Nanobody design against a DUF2829 domain-containing protein from Negativicutes

Target sequence: MELKEGLLGFDTAIQLLKDDCKVTREKWVEQGKFIVYQKGYPKGIPCNKNTAEAWGLNEGDLFICNPYLQVRNEDGSHSMYSPSSDDVLAEDWCLYLTDDELAFNGLI

Starting nanobody, numbered sequentially along the chain: QVQLVETGGGLVQPGGSLRLSCTASGFSRSEGVNTWYRQAPGKQRELVAVIITFFGKTNYTDSVRGRFTISRDNTKNMVYLQMNSLKPEDTAVYYCNVASSDSWGQGTQVTVSS

Backbone model:
Amino acid sequence: MELKEGLLGFDTAIQLLKDDCKVTREKWVEQGKFIVYQKGYPKGIPCNKNTAEAWGLNEGDLFICNPYLQVRNEDGSHSMYSPSSDDVLAEDWCLYLTDDELAFNGLI
Amino acid sequence: QVQLVETGGGLVQPGGSLRLSCTASGFSRSEGVNTWYRQAPGKQRELVAVIITFFGKTNYTDSVRGRFTISRDNTKNMVYLQMNSLKPEDTAVYYCNVASSDSWGQGTQVTVSS
Repeated sequence: MELKEGLLGFDTAIQLLKDDCKVTREKWVEQGKFIVYQKGYPKGIPCNKNTAEAWGLNEGDLFICNPYLQVRNEDGSHSMYSPSSDDVLAEDWCLYLTDDELAFNGLI
Repeated sequence: QVQLVETGGGLVQPGGSLRLSCTASGFSRSEGVNTWYRQAPGKQRELVAVIITFFGKTNYTDSVRGRFTISRDNTKNMVYLQMNSLKPEDTAVYYCNVASSDSWGQGTQVTVSS
């Protein structure tokens, strides 16, 4: 697959996210940064101690979580992803491939 | 959570054929990257075949090119590896992966022996 053939607009990246794919931007590849769709827990999940303390709940109380986008940052941490206008208008979106998959396909 | 189950392995003579199947459960649509790996005793797990379903693109390691075919059945949400012209060096436990998951199944044993 040629690199330019895998570059996408944000609309296609969103479609891929909803299909449980990981997506990145070409400019993020060296950072190891990518986005996932977190479907959430619309019927609730038992909250852990940290969640219970933050919200004044008891451990084990059901905690409803709506869907959202999550980013894996360069340092391996995870946070909520809110796209900037540059992200929305970008045309360098692509599937996130692991280093092994990149090497296997001759992209690195 | 995605759970992976590989099936279709077995004992086969050199030159024979097998078709491996990968079932992913847990609401994953395997539209992104689907892979087959294999691991022979005492060796590292190696990537054998890749399909990027959204783009209809495939790739293979050199030792299996022309003999193995990776495919996906969207209706059944299944990924296959058709293995033809099997050789003793293809003997390994075969593992699938979907959407570049960190989760692995138990694999399916393929043994090619005369």

All structures and binding outcomes here were predicted by computation, and none was measured in an assay.

Round 1. The substitution V50A was made in CDR2 of the starting nanobody, which had no reliable pose from which to read contacts. Predicted binding was improved, and this design became the baseline. A50 packed against target F104, suggesting that the small methyl group left room for a ring that branched valine had crowded.

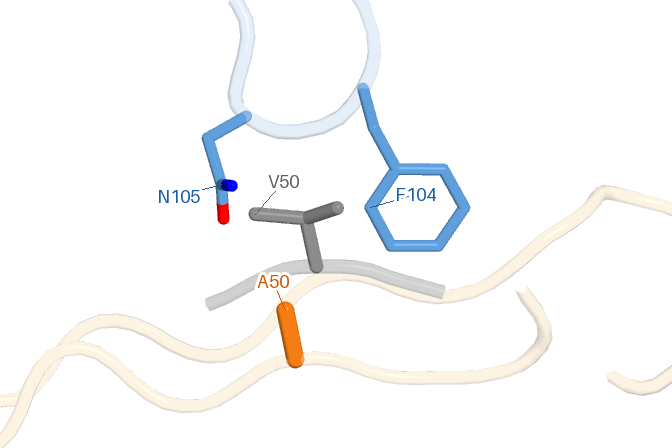
V50A beside target F104 and N105, with the old side chain gray, the new one orange and target residues blue. Dashes in these pictures mark polar contacts in a single prediction; a bond that most other predictions lack is treated as absent in the text.

Round 2. E31K+F55Y changed a CDR1 glutamate that grazed target D19 and D20 and a CDR2 phenylalanine resting on target L8. Predicted affinity increased, and both were kept. K31 lay against target L16 and D19, with a backbone hydrogen bond to D19. Y55 packed on target G6, L95 and L107 and hydrogen-bonded to the G6 and L95 backbone. Relief of repulsion near the aspartates and a better anchored ring were both plausible causes, though neighboring contacts also rearranged.

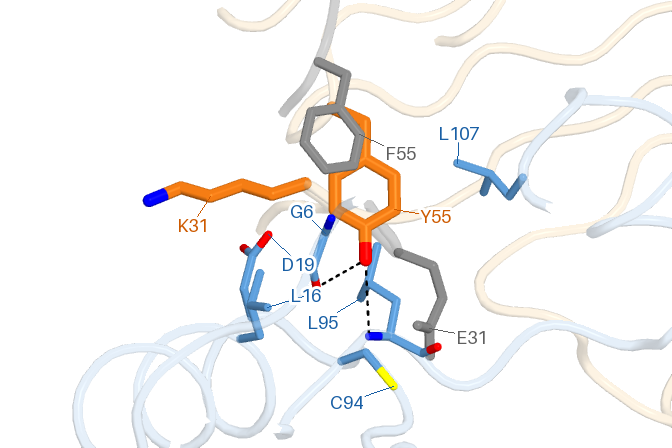
F55Y and E31K near target G6, L16, D19, L95 and L107, with the old binder laid onto the new pose.

Round 3. R29I+A50V+S100R touched all three loops. R29 had only brushed target D19, A50 sat on target F104, and S100 hydrogen-bonded to target E101 and, through its backbone, to K22. The variant scored far below the baseline and had no dependable pose. Valine at 50 had also accompanied the uncertain starting pose, making it a suspect, but the other changes could have contributed.

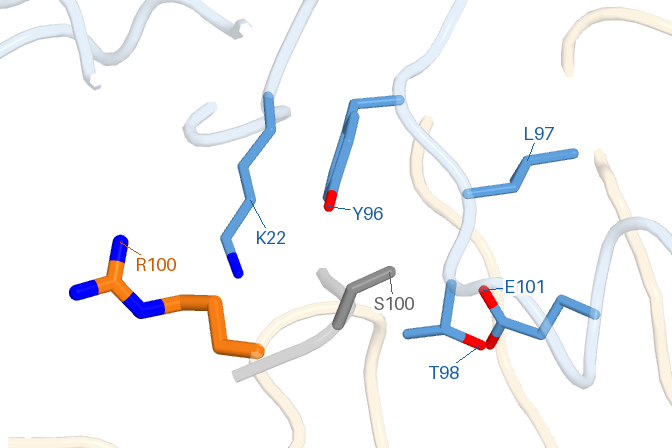
S100R with target K22, Y96, L97, T98 and E101.

Round 4. K31R+Y55L replaced the lysine on target L16 and D19 and the tyrosine on target G6, L95 and L107. Predicted binding was reduced. R31 formed a salt bridge with D19 but left L16, while L55 retained only G6. The lost packing and hydrogen bonds probably outweighed the new charge pair.

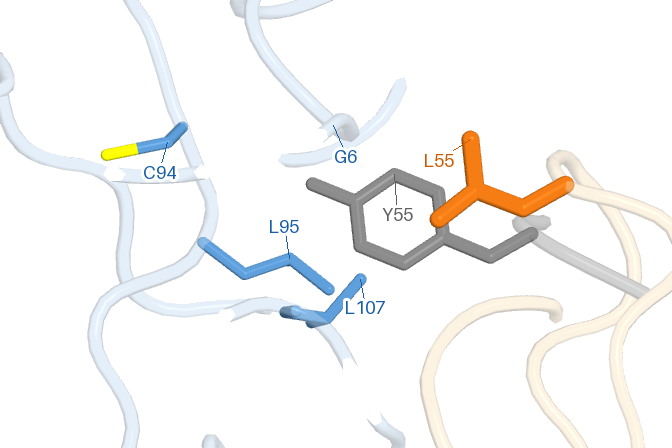
Y55L with target G6, C94, L95 and L107.

Round 5. F27L+S30K+K31F was confined to CDR1, where F27 skimmed target D20, S30 and K31 made backbone hydrogen bonds to target D19, and K31 also packed on L16 and D19. The calculation strongly disfavored it, and no credible pose emerged. A phenyl ring may have suited this acidic edge poorly, although no substitution could be blamed individually.

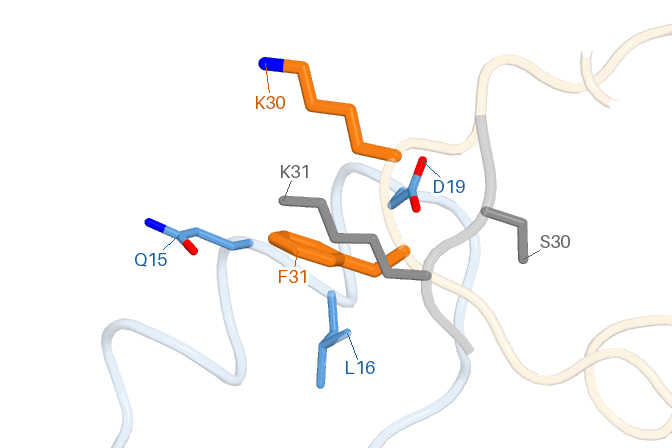
K31F and S30K with target Q15, L16 and D19.

Round 6. F27Y+S30G+N59R altered the same F27 and S30, along with CDR2 N59, which packed on target F104 and hydrogen-bonded to its backbone. Predicted affinity decreased sharply, leaving the pose undetermined. Glycine might have loosened CDR1, or arginine might have been too long beside F104, but there were no contacts to judge by.

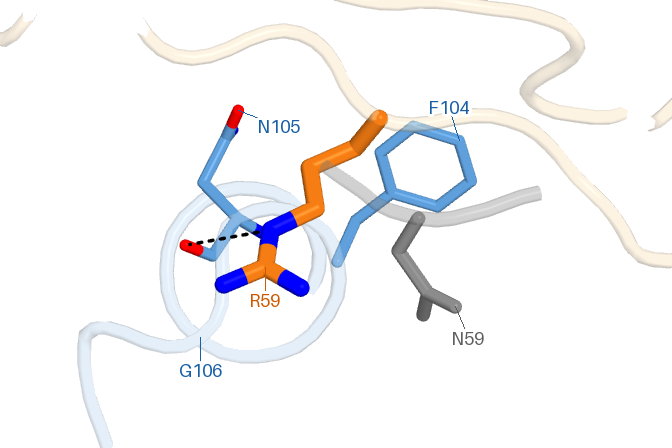
N59R with target F104, N105 and G106.

Round 7. F54V+A99N exchanged a CDR2 ring lying on target L8, T12 and L16 and a CDR3 alanine at the fringe of target D20 and K22. The pair scored above the baseline and replaced it. V54 packed on target L16 and L95, and its neighbor Y55 now reached L8. N99 hydrogen-bonded to the backbone of target D19 and D20 and packed on C21. The gain could have come from a closer fit among the leucines, from the amide's bonds, or from both.

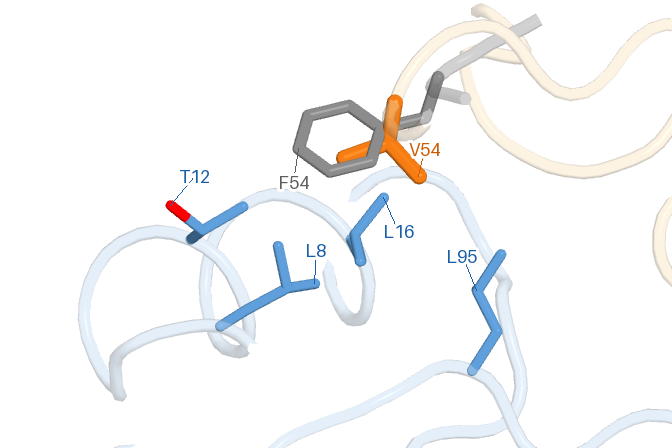
F54V with target L8, T12, L16 and L95.

Round 8. Y55F+S100G removed the hydroxyl from the tyrosine bonded to the target G6 and L95 backbone, and the side chain from the serine bonded to target E101 and K22. Predicted binding was greatly reduced. F55 kept the tyrosine's packing without its hydrogen bonds, G100 scarcely reached E101, and V54 lost target L95. In this pose, apparently, nothing compensated for the missing polar contacts.

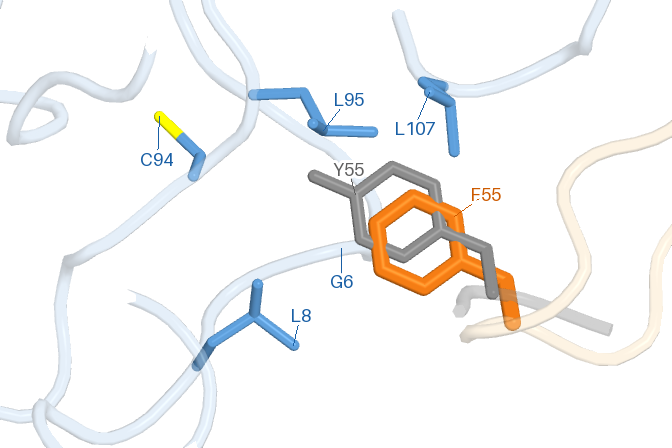
Y55F with target G6, L8, C94, L95 and L107.

Round 9. G26Q+N59D changed a CDR1 glycine at the margin of target D20 and K39 and the asparagine on target F104. The design scored below the baseline. Q26 stayed peripheral, while D59 packed on target F104, G106 and L107 and hydrogen-bonded to the N105 and G106 backbone. These added contacts did not explain the decline. Possible costs were a partly buried charge and the loss of both Y55's contact with target L107 and N99's bond to target D20.

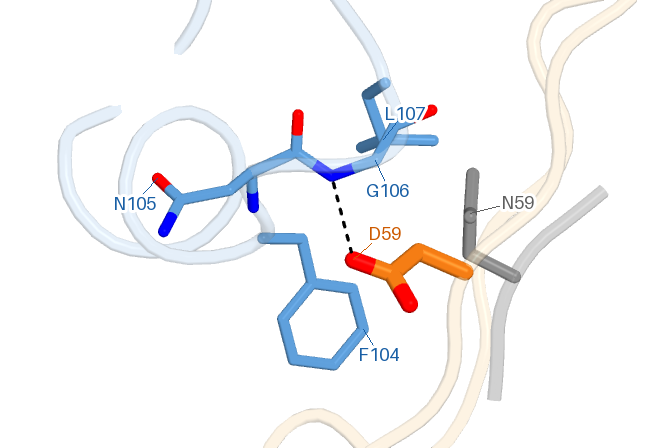
N59D with target F104, N105, G106 and L107.

Round 10. T53S+S100G paired a CDR2 threonine that had no lasting target contact with the serine bonded to target K22 and E101. It was disfavored by the calculation. S53 remained out of contact, and G100 only grazed its former partners. Losing those bonds was the visible cost, though an effect of S53 on loop shape could not be excluded.

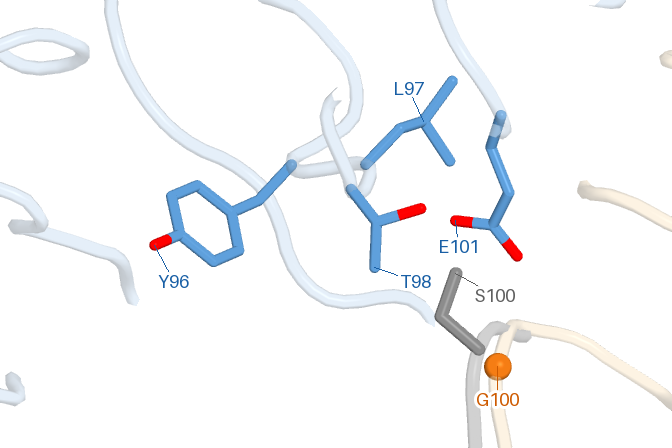
S100G with target Y96, L97, T98 and E101.

Round 11. Y55N alone replaced the tyrosine that packed on target G6, L8, L95 and L107 and bonded to the nearby backbone. Predicted affinity decreased steeply, and the pose became unreliable. Asparagine could form hydrogen bonds but offered little nonpolar surface, so the ring's coverage of these leucines appeared central.

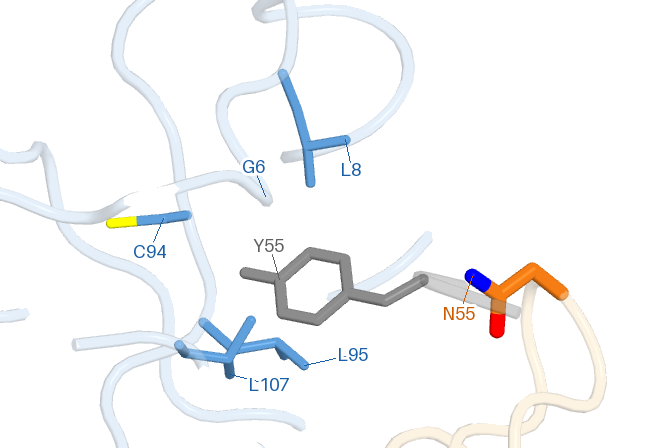
Y55N with target G6, L8, L95 and L107, the variant laid onto the earlier design's pose.

Round 12. F27W enlarged a CDR1 ring that made only glancing contact with target D20 and K39. Predicted binding was essentially unchanged, and the baseline stayed. W27 merely brushed D20, so the extra bulk seemed to find nothing to pack against.

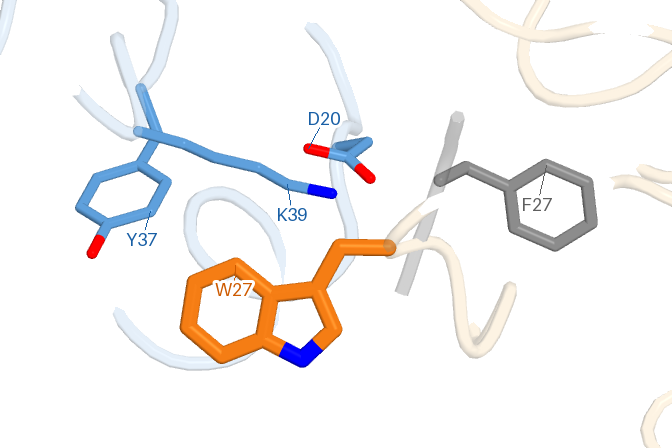
F27W with target D20, Y37 and K39.

Round 13. T53S+Y55F combined changes to the noncontacting threonine and the tyrosine anchored at target G6 and L95. The result scored below the baseline. S53 just reached target D19, and F55 packed only on target L8. V54 lost target L95 and K57 lost target L107. New contacts elsewhere, including V33 on target L95, evidently did not offset this loosening of CDR2.

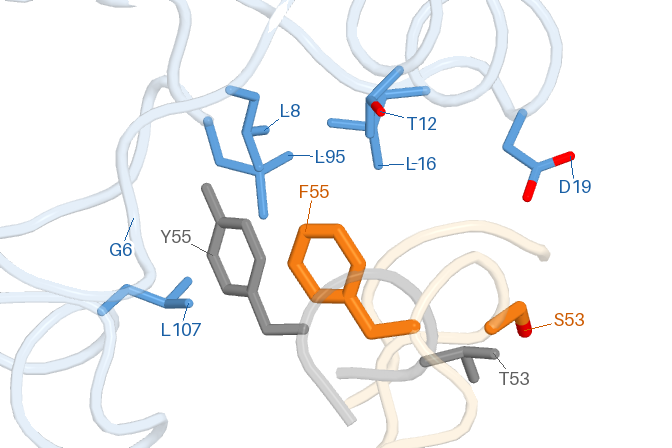
Y55F and T53S with target G6, L8, L16, D19, L95 and L107.

Round 14. G26H+R29K+Y55W changed G26, close to target D20 and K39, R29, close to target D19, and the tyrosine among the target leucines. The calculation disfavored it by a wide margin. H26 and K29 remained marginal. W55 spread over target M1, G6, L95, L97 and L107 and kept a bond to G6, but lost L8 and the bond to L95. K57 also lost its salt bridge to target E5, suggesting that the larger ring disturbed its surroundings.

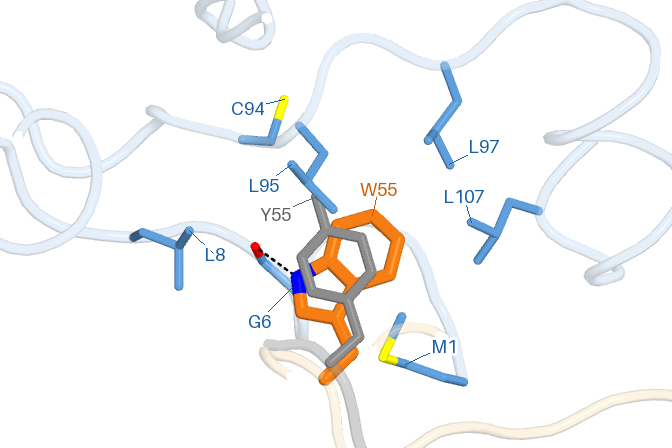
Y55W with target M1, G6, L8, L95, L97 and L107.

Round 15. Y55F+K57S+S100G altered the anchored tyrosine, the serine bonded to target K22 and E101, and CDR2 K57. That lysine packed on target E5 and L107, formed a salt bridge with E5 and bonded to the N105 backbone. Predicted affinity increased, and all three were carried forward. The pose shifted: F55 packed on target L8, L16, L95 and L107, G32 made a backbone-to-backbone bond with target D19, and V33 met target L95. S57 had no steady contact, and G100 touched the target only lightly. Because this design differed from round 8 solely by K57S, that substitution accounted for the reversal, perhaps by releasing a tether that had held the loop in its earlier position.

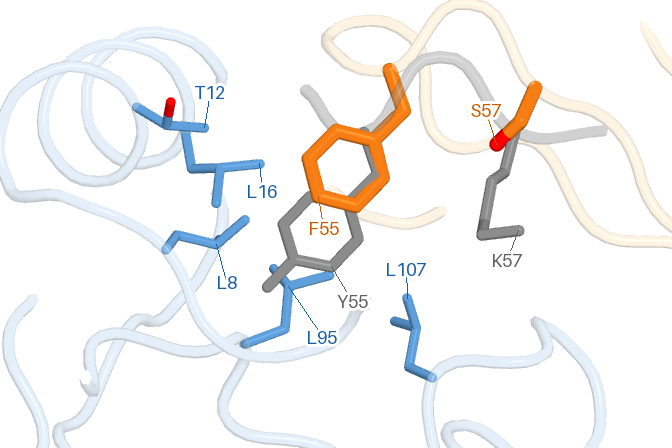
Y55F and K57S with target L8, L16, L95 and L107, the old binder laid onto the new pose.

Round 16. K31V+G100S replaced the lysine that packed on target D19 and D20 and bonded to the K18 backbone, and the glycine skirting target L97, T98 and E101. Predicted binding was severely reduced. S100 regained its bond to E101, but V31 hardly reached D19. Binder Y37 stopped packing on target E101, V54 on D19 and F55 on L16. Losing the lysine probably weakened the hold on the acidic edge, and serine may also have fitted the shifted pose less well.

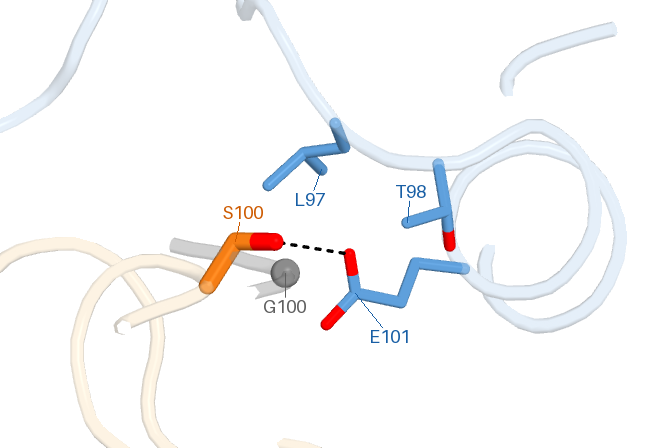
G100S with target L97, T98 and E101.

The best design came from round 15 and carried E31K+V50A+F54V+K57S+A99N+S100G, with position 55 back to phenylalanine. It scored far above the start and had a confidently predicted interface.

Final sequence: QVQLVETGGGLVQPGGSLRLSCTASGFSRSKGVNTWYRQAPGKQRELVAAIITVFGSTNYTDSVRGRFTISRDNTKNMVYLQMNSLKPEDTAVYYCNVNGSDSWGQGTQVTVSS

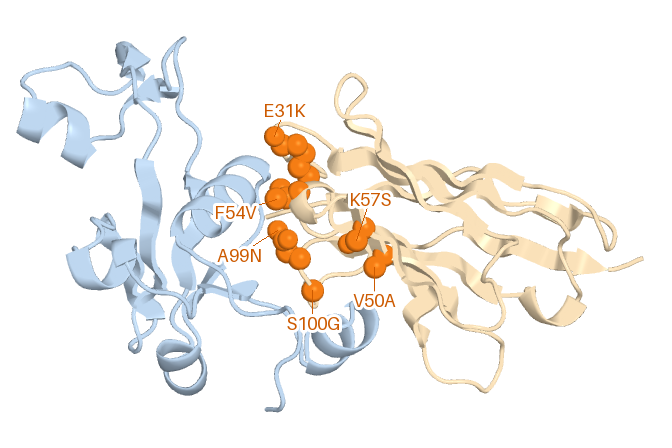
The final complex, with the target pale blue, the binder pale orange and side chains that differ from the start as orange spheres.

The predictions favored a nonpolar center covering target L8, L16, L95, L97 and L107, supplied by binder V33, I52, V54 and F55. Position 55 did best with a six-membered aromatic ring: tyrosine alongside K57, or phenylalanine alongside S57 and G100. Asparagine there was disfavored, as were the combinations containing leucine or tryptophan. Target F104 was best met by a small alanine at binder position 50, flanked by L47 and a neutral N59 that bonded to target N105. Designs with either charge at 59 fared worse.

At the acidic edge around target D19 and D20, the calculation favored binder K31, the G32 backbone and an amide at 99, supported by a salt bridge from framework R72 to D19. Framework Y37 bonded to target E101 on the other side. The changes the predictions argued against included valine at 50 and hydrophobic residues at 31, the latter tested only in combinations, while extra bulk at 27 brought no benefit. Positions 55, 57 and 100 were best chosen together, since giving up their hydrogen bonds was favored only when the pose shifted.